# Nanobody variants against the phosphocarrier protein HPr

The target is the phosphocarrier protein HPr from Bacillota.

Target sequence: MVQKTVIIKAEAGIHARPASLLVQKATSFPCDLTLQKGEKSVNLKSIMGVMSLGIRQGDEVRVTANGNGEEEALETIIKMIEEMR

Starting nanobody, numbered sequentially along the chain: QVQLVESGGGLVQAGGSLRLSCAASGRTDGIRAVGWYRQAPGKQRELVAAITSSGSTFYGDFVKGRFTISRGNAKNTVYLQMNSLSVEDTAVYYCAAVVYSSPGRSSNPGNPADYWGQGTQVTVSS

Structure prediction before any mutation:
Amino acid sequence: MVQKTVIIKAEAGIHARPASLLVQKATSFPCDLTLQKGEKSVNLKSIMGVMSLGIRQGDEVRVTANGNGEEEALETIIKMIEEMR
Amino acid sequence: QVQLVESGGGLVQAGGSLRLSCAASGRTDGIRAVGWYRQAPGKQRELVAAITSSGSTFYGDFVKGRFTISRGNAKNTVYLQMNSLSVEDTAVYYCAAVVYSSPGRSSNPGNPADYWGQGTQVTVSS
């Protein structure tokens, strides 16, 4: 299990289109992926889950990867989030 | 603690329309998002549409503007209006809900929602 915290830089946060792209990439990995904001956590492979967090610019989120390929998955997901504008 | 019941499925000719309903009961105050998934024989379950408690919506790419998800006035019912149906839309349609979870609850990559309905069959004939 690996995890990393990132601050959301994207002005519009993680809304439907970026959430869809993030979930699509997350689904390509075999490991479990979790997105957490505050005390709420959701399955990162679920668009309903990700959208339910209501992530905005400046929010601190934690990504957790657990299982086969967890390091690659975490690195990829964090890079995608950091590149969101 | 949440029950989801679908209705409105059935047989329709290609080009036709159907409206699916999902009624939620039980501890519904924690529901954060409701959506529709579908599964055709031999296929994996795929997201059709979702709506959050704040009203944000999402549609699968295959929808292409043909379907509309909405909430009823009482907010315990979610609808899926399906227009311009084709044979490829034939599937069992499941209502699904996401609720707040406790910290530390593990995610199941094969289960994108916390509660599921029994499913309603939609069959589109050519």

All structures and changes in binding described here are computational predictions, not laboratory measurements.

Step 1. Ala113→Val enlarges a residue in the nanobody's CDR3 that only grazes Met48, on a helix of the target. Predicted binding is essentially unchanged, and the starting design remains the current lead. Valine also makes little contact with Met48, so its extra methyl groups seem to add little. Elsewhere, binder Leu47 meets target Met48 and binder Asp61 forms a salt bridge with target Arg17, without evident benefit.

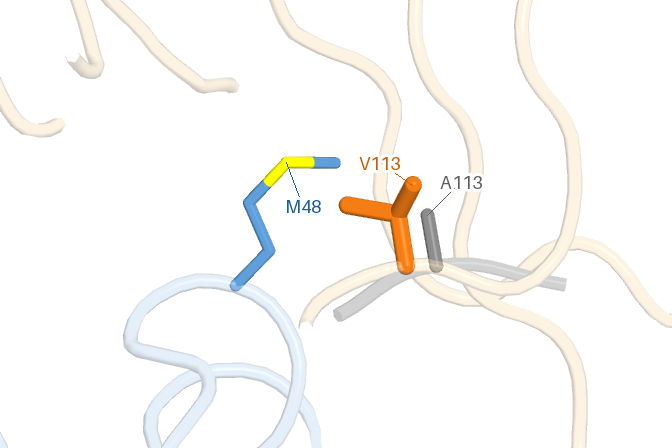
Ala113→Val beside target Met48, with the old side chain in gray, the new one in orange and the target in blue. The close-ups each come from a single predicted structure, whose polar contacts are dashed; only those that persist from model to model count as bonds in the text.

Step 2. Ser107→Leu replaces a small polar CDR3 residue, which rests against target Asn43, with a branched hydrophobic one. Predicted binding is much weaker, and serine stays. The variant cannot be placed reliably on the target, so its contacts are unknown. Leucine may be too bulky or too nonpolar for a spot where the loop runs close to a polar residue on a target strand.

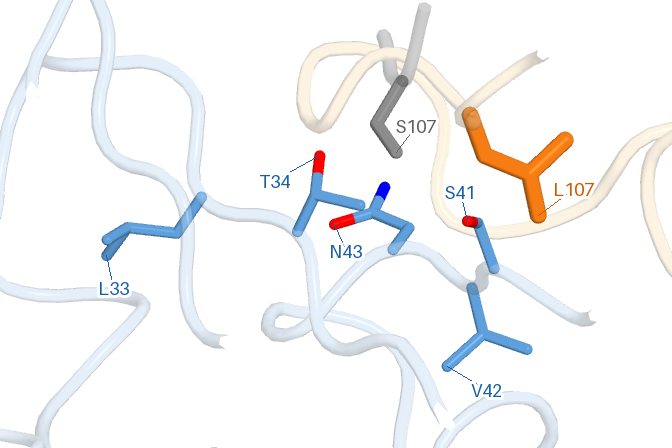
Ser107→Leu with target Thr34, Ser41, Val42 and Asn43.

Step 3. Tyr100→Phe removes the hydroxyl from a CDR3 side chain that lies against target Lys40. There is no appreciable change in predicted binding, and the mutation is not carried forward. Phenylalanine keeps the Lys40 contact and also reaches target Val42, Ser52 and Leu53. The hydroxyl appears dispensable, and the wider contact made by the ring brings no clear advantage.

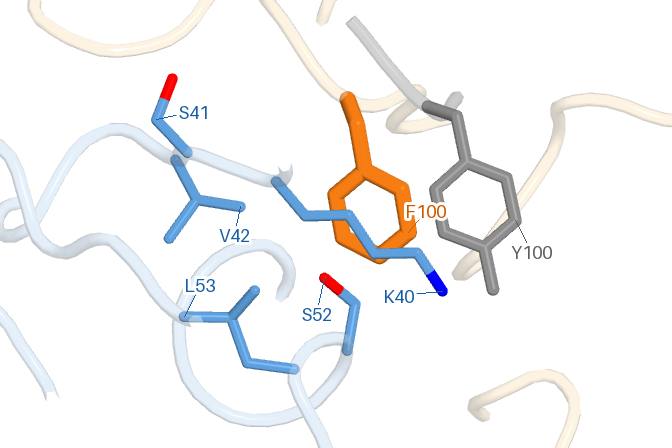
Tyr100→Phe among target Lys40, Val42, Ser52 and Leu53.

Step 4. Ala33→Leu adds bulk in CDR1, where the alanine methyl group sits against target Met48. The variant is predicted to bind far more weakly and is set aside. No dependable arrangement of the complex emerges. Leucine is chemically a good partner for methionine, so the likelier problem is a lack of room against the target helix.

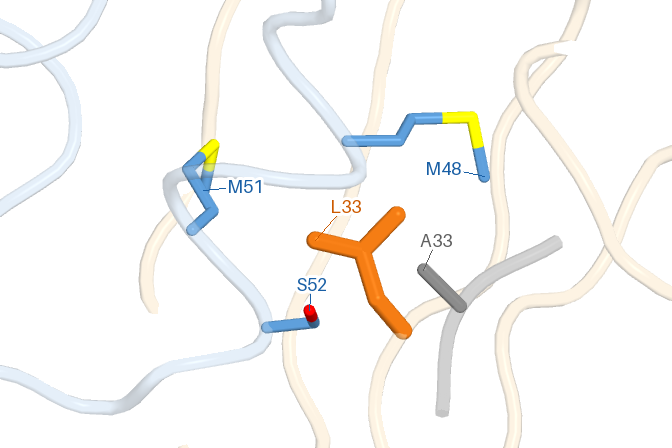
Ala33→Leu facing target Met48, Met51 and Ser52.

Step 5. Ala97→Arg puts a long, positively charged side chain near the start of CDR3, where alanine has only marginal contact with target Met48. Predicted binding weakens, leaving the current lead as it is. The position of the bound variant is uncertain. Arginine could be hard to accommodate near a hydrophobic contact, or it could disturb the base of the loop.

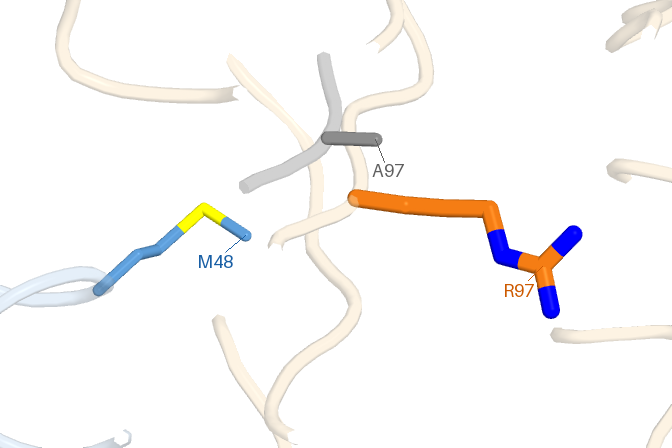
Ala97→Arg near target Met48.

Step 6. Ala50→Val adds two methyl groups to a CDR2 residue that contacts target Met48. Predicted binding is stronger, and this variant becomes the current lead. Valine still meets Met48, while the surrounding contacts rearrange: binder Ala96 now lies against Met48, and binder Arg32 and Val98 against target Ser52. Binder Ala33 and Pro112 lose their packing with target Met48 and Ser46, respectively, and binder Ser101 loses its hydrogen bond to the backbone of target Ser41. A modestly larger hydrophobic group probably improves the fit around the methionine.

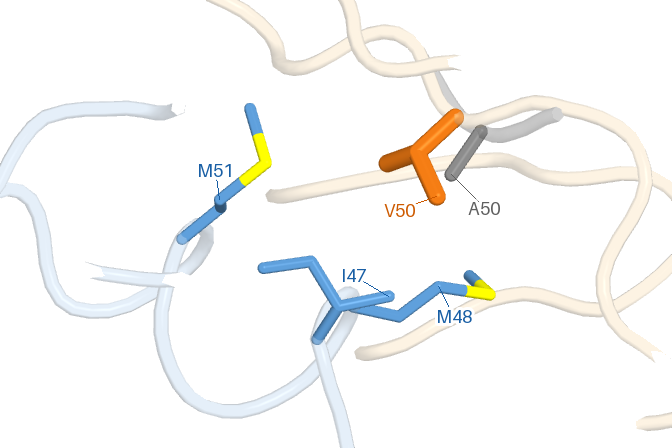
Ala50→Val with target Ile47, Met48 and Met51.

Step 7. Ala96→Leu enlarges the CDR3 alanine that now contacts target Met48. The result is much weaker predicted binding, so alanine is retained. The modelled complex is too uncertain to show what leucine touches. One plausible reading is that a methyl group already fills the available space, leaving a longer side chain to compete with the methionine.

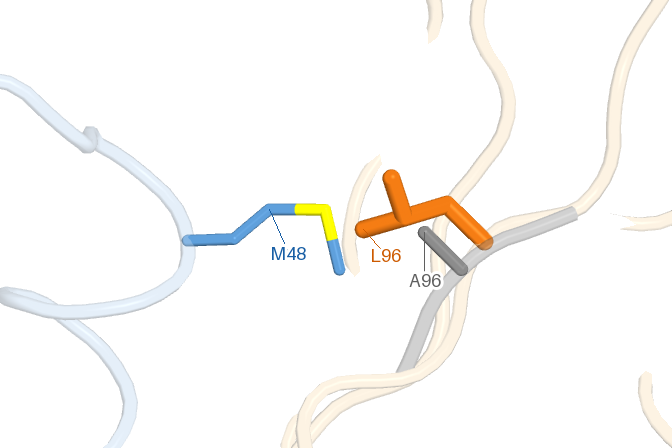
Ala96→Leu next to target Met48.

Step 8. Gly35→Thr introduces a side chain at a CDR1 position that just brushes target Met48. Predicted binding becomes far weaker, and the mutation is dropped. No trustworthy binding geometry is obtained. Having no side chain, glycine may leave space for Met48 that the branched threonine would occupy, although an effect on the nanobody's own structure is also possible.

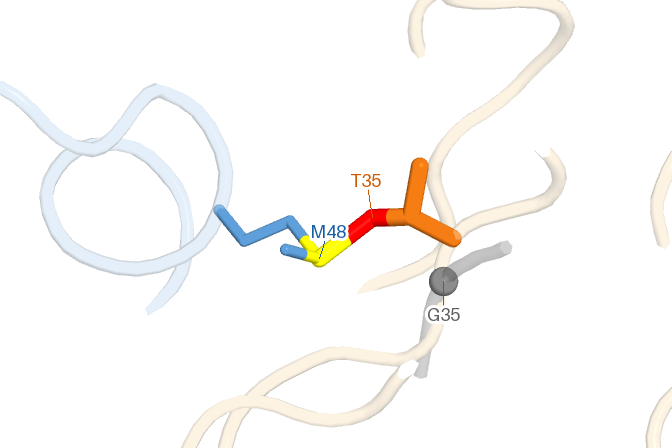
Gly35→Thr and target Met48.

Step 9. Thr57→Ile makes a CDR2 residue more hydrophobic at a site in slight contact with target Ala16 and Met51. Predicted binding stays about level, and the current lead is kept. Isoleucine remains just as peripheral to both residues. The position probably lies too far toward the edge of the interface for a nonpolar group to bury much surface.

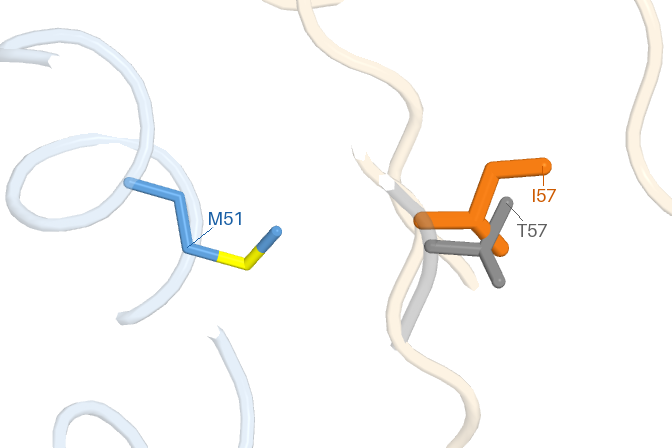
Thr57→Ile near target Met51.

Step 10. Phe58→Pro removes a CDR2 aromatic ring that spans Ser20, Ile47 and Met51, all in helices of the target. Binding is predicted to be much weaker, and phenylalanine stays. The variant has no well-defined placement on the target. Proline cannot cover the same broad, largely hydrophobic patch, and it also constrains the backbone and removes an amide hydrogen, so both lost packing and local distortion may contribute.

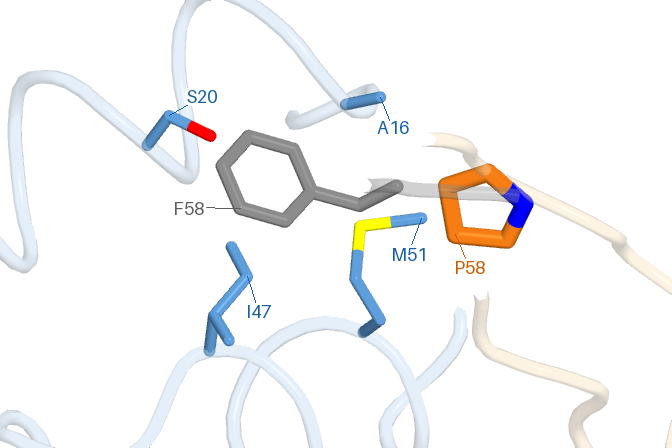
Phe58→Pro with target Ala16, Ser20, Ile47 and Met51.

Step 11. Val98→Ala shortens a CDR3 side chain that touches both Met48 and Ser52 of the target. This weakens predicted binding, and valine is retained. Alanine still reaches Met48 but no longer meets Ser52. The branches of valine seem to supply useful coverage across one turn of the target helix, which a single methyl group cannot match.

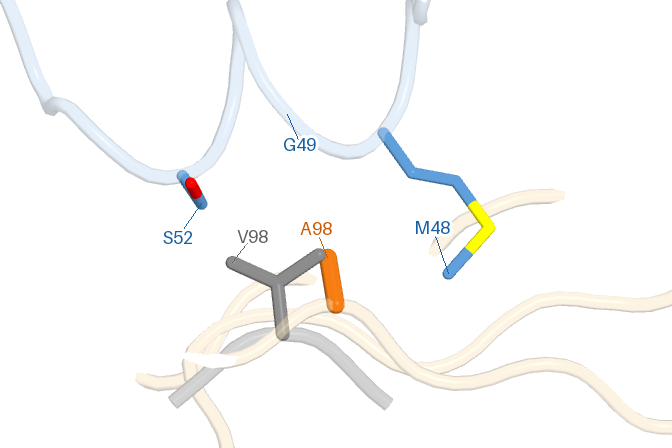
Val98→Ala against target Met48, Gly49 and Ser52.

Step 12. Ser56→Thr adds a methyl group to a CDR2 residue on the fringe of target Met51. Predicted binding is weaker than for the current lead, which stands. Threonine makes fuller contact with Met51, binder Arg32 gains a hydrogen bond to the backbone of target Ser52, and binder Pro112 settles against target Ser46. The backbone of binder Pro109 loses a hydrogen bond to target Asn43. These changes, mostly gains, do not readily explain the result.

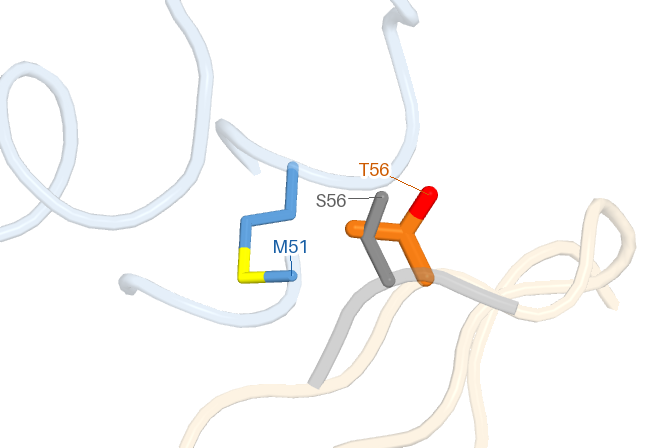
Ser56→Thr beside target Met51.

Step 13. Ala33→Met places a long, flexible side chain at the CDR1 position that, in the current lead, rests against target Ser52. Predicted binding is far weaker, and the variant is discarded. Its contacts cannot be assigned with confidence. Since methionine fares as poorly as the branched leucine of step 4, the limit here is probably size, which flexibility does not overcome.

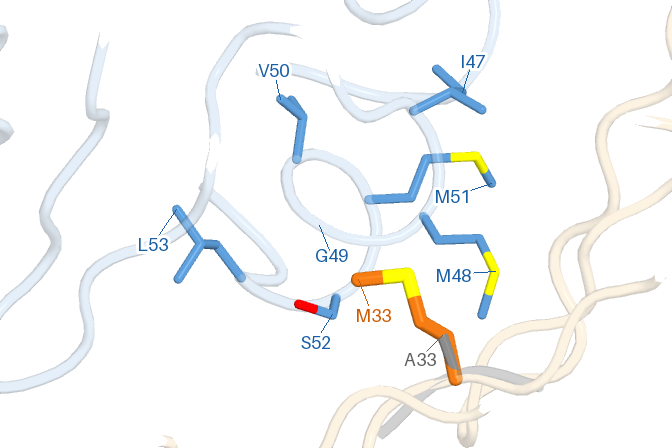
Ala33→Met, with the variant laid onto the earlier design's pose, beside target residues Ile47 through Leu53.

Step 14. Ala96→Glu brings a negative charge to a CDR3 position in contact with target Met48. The variant shows much weaker predicted binding and is not kept. Glutamate still touches Met48, but the nanobody shifts on the target. Binder Val50 gains contact with target Met51, and binder Tyr100 hydrogen-bonds to target Ser52. Binder Val98 parts from Ser52, and binder Pro109 loses its links to target Asp32 and Asn43. Together with step 7, this suggests a tight space, with burial of a charge as a possible added cost.

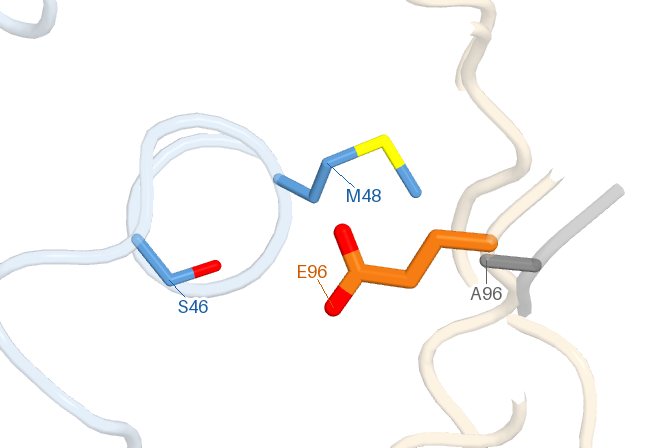
Ala96→Glu with target Ser46 and Met48.

Step 15. Thr52→Leu exchanges a compact CDR2 residue lying against target Met51 for a larger, fully nonpolar one. Predicted binding is weaker, so threonine stays. Leucine maintains the Met51 contact, but binder Val98 loses touch with target Ser52. Hydrogen bonds appear between binder Ser101 and the backbone of target Ser41, and between the backbone of binder Asn111 and target Asn43. The added bulk may unsettle the fit along the helix more than these bonds can offset.

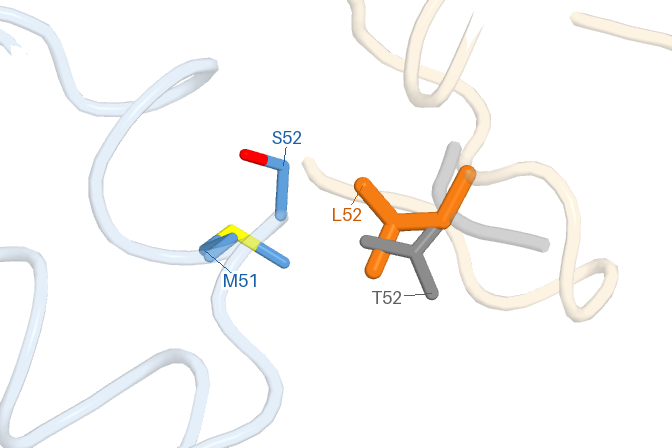
Binder Thr52→Leu facing target Met51 and Ser52.

Step 16. Thr52→Met gives the same CDR2 neighbor of target Met51 a longer, unbranched side chain. Much weaker binding is predicted, and the current lead is unchanged. Methionine reaches both Met51 and Ser52 of the target, and the nanobody moves from its previous position. Binder Pro109 gains contact with target Lys45 but loses its backbone hydrogen bond to target Asn43. Both replacements point to a preference for a short side chain here, although both also remove the threonine hydroxyl.

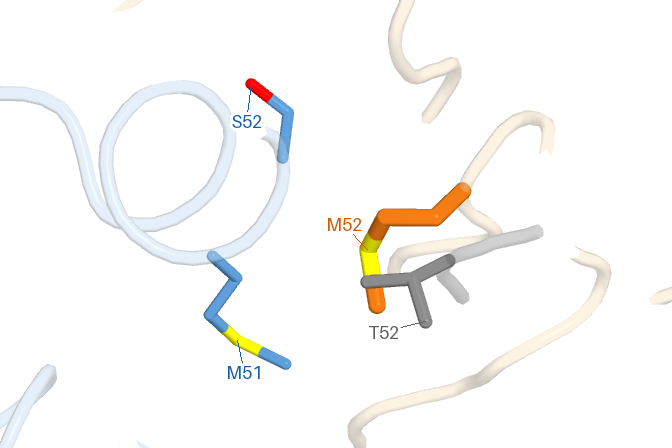
Binder Thr52→Met facing target Met51 and Ser52.

Step 17. Tyr100→Gln/Asn111→Asp changes two CDR3 residues at once: the tyrosine lies against target Lys40, and the asparagine only skims target Asn43. Predicted binding strengthens, and both mutations join Val50 in the current lead. Gln100 has little contact with Lys40, and Asp111 remains marginal to Asn43. The backbone hydrogen bond from binder Pro109 to Asn43 is lost here too, so it appears not to be essential. A more polar, more negative loop might suit the region around Lys40, but the contacts do not explain the gain, and neither mutation can be credited alone.

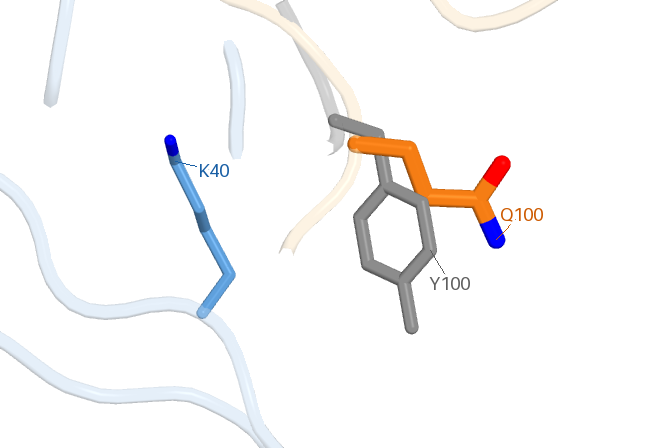
Tyr100→Gln beside target Lys40.

Step 18. Asp29→Phe replaces an acidic CDR1 residue that has no consistent target contact with an aromatic one. Predicted binding is stronger, making this variant the current lead. Phenylalanine likewise forms no stable contact with the target. Elsewhere, binder Ser107 comes to rest against target Ser41, and binder Ala113 against target Met48. The effect is presumably indirect, perhaps through loop shape or overall charge.

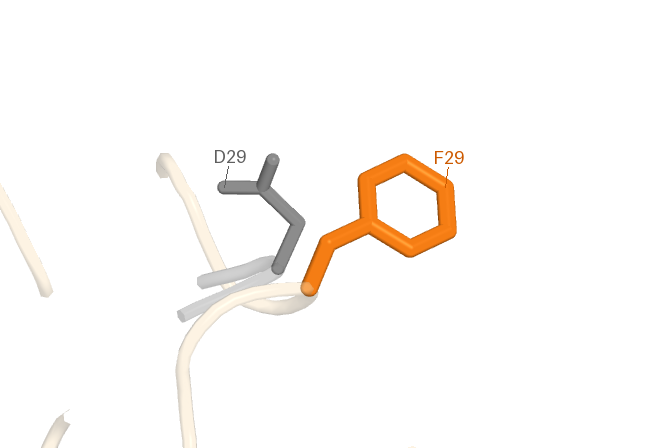
Asp29→Phe, with no target residue close enough to be drawn.

The best design of the series is that of step 18, which carries Asp29→Phe/Ala50→Val/Tyr100→Gln/Asn111→Asp. Its predicted binding is much stronger than that of the starting nanobody, and its interface is modelled with confidence.

Final sequence: QVQLVESGGGLVQAGGSLRLSCAASGRTFGIRAVGWYRQAPGKQRELVAVITSSGSTFYGDFVKGRFTISRGNAKNTVYLQMNSLSVEDTAVYYCAAVVQSSPGRSSNPGDPADYWGQGTQVTVSS

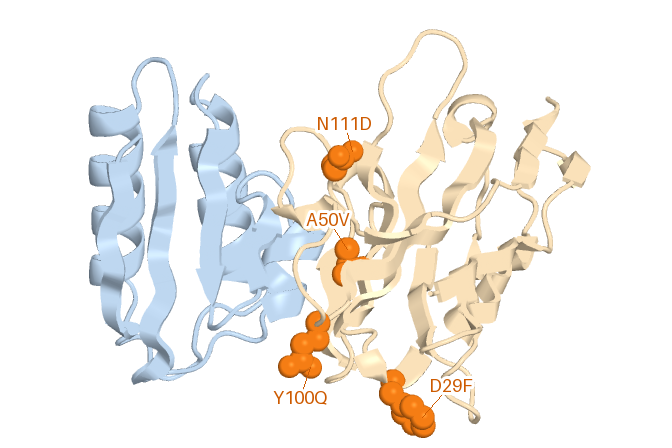
The whole final complex, with the target in pale blue, the nanobody in pale orange and the side chains that differ from the start as orange spheres.

The predictions favor a closely fitted, mostly hydrophobic surface over the target helix bearing Ile47, Met48, Met51 and Ser52. Target Met48 is central, surrounded by binder Ala33, Tyr37, Val50, Ala96, Val98 and Ala113, while binder Leu47, Thr52 and Phe58 cover target Ile47 and Met51. Size appears to matter position by position. In the binder, valine is preferred to alanine at 50 and 98, whereas alanine is favored at 33 and 96, glycine at 35, the compact threonine at 52 and the aromatic ring at 58.

A second, more polar part of the modelled interface joins CDR3 to target Glu39 through Asn43 and to Ser46. It rests largely on hydrogen bonds involving backbone atoms, along with a salt bridge from binder Asp114 to target Lys40. Here the predictions favor a small serine at binder position 107 and the pair Gln100 and Asp111. Away from the contact surface, they favor phenylalanine at binder position 29, for reasons that remain unclear.

The binder changes that the predictions disfavor are added bulk at 33, 35, 52, 56, 96 or 107, large charged residues at 96 or 97, proline at 58 and a shorter side chain at 98. Extra contacts alone are a poor guide, since several variants gain them without any improvement in predicted binding. Overall, the predictions favor a binder that encloses target Met48 without crowding it.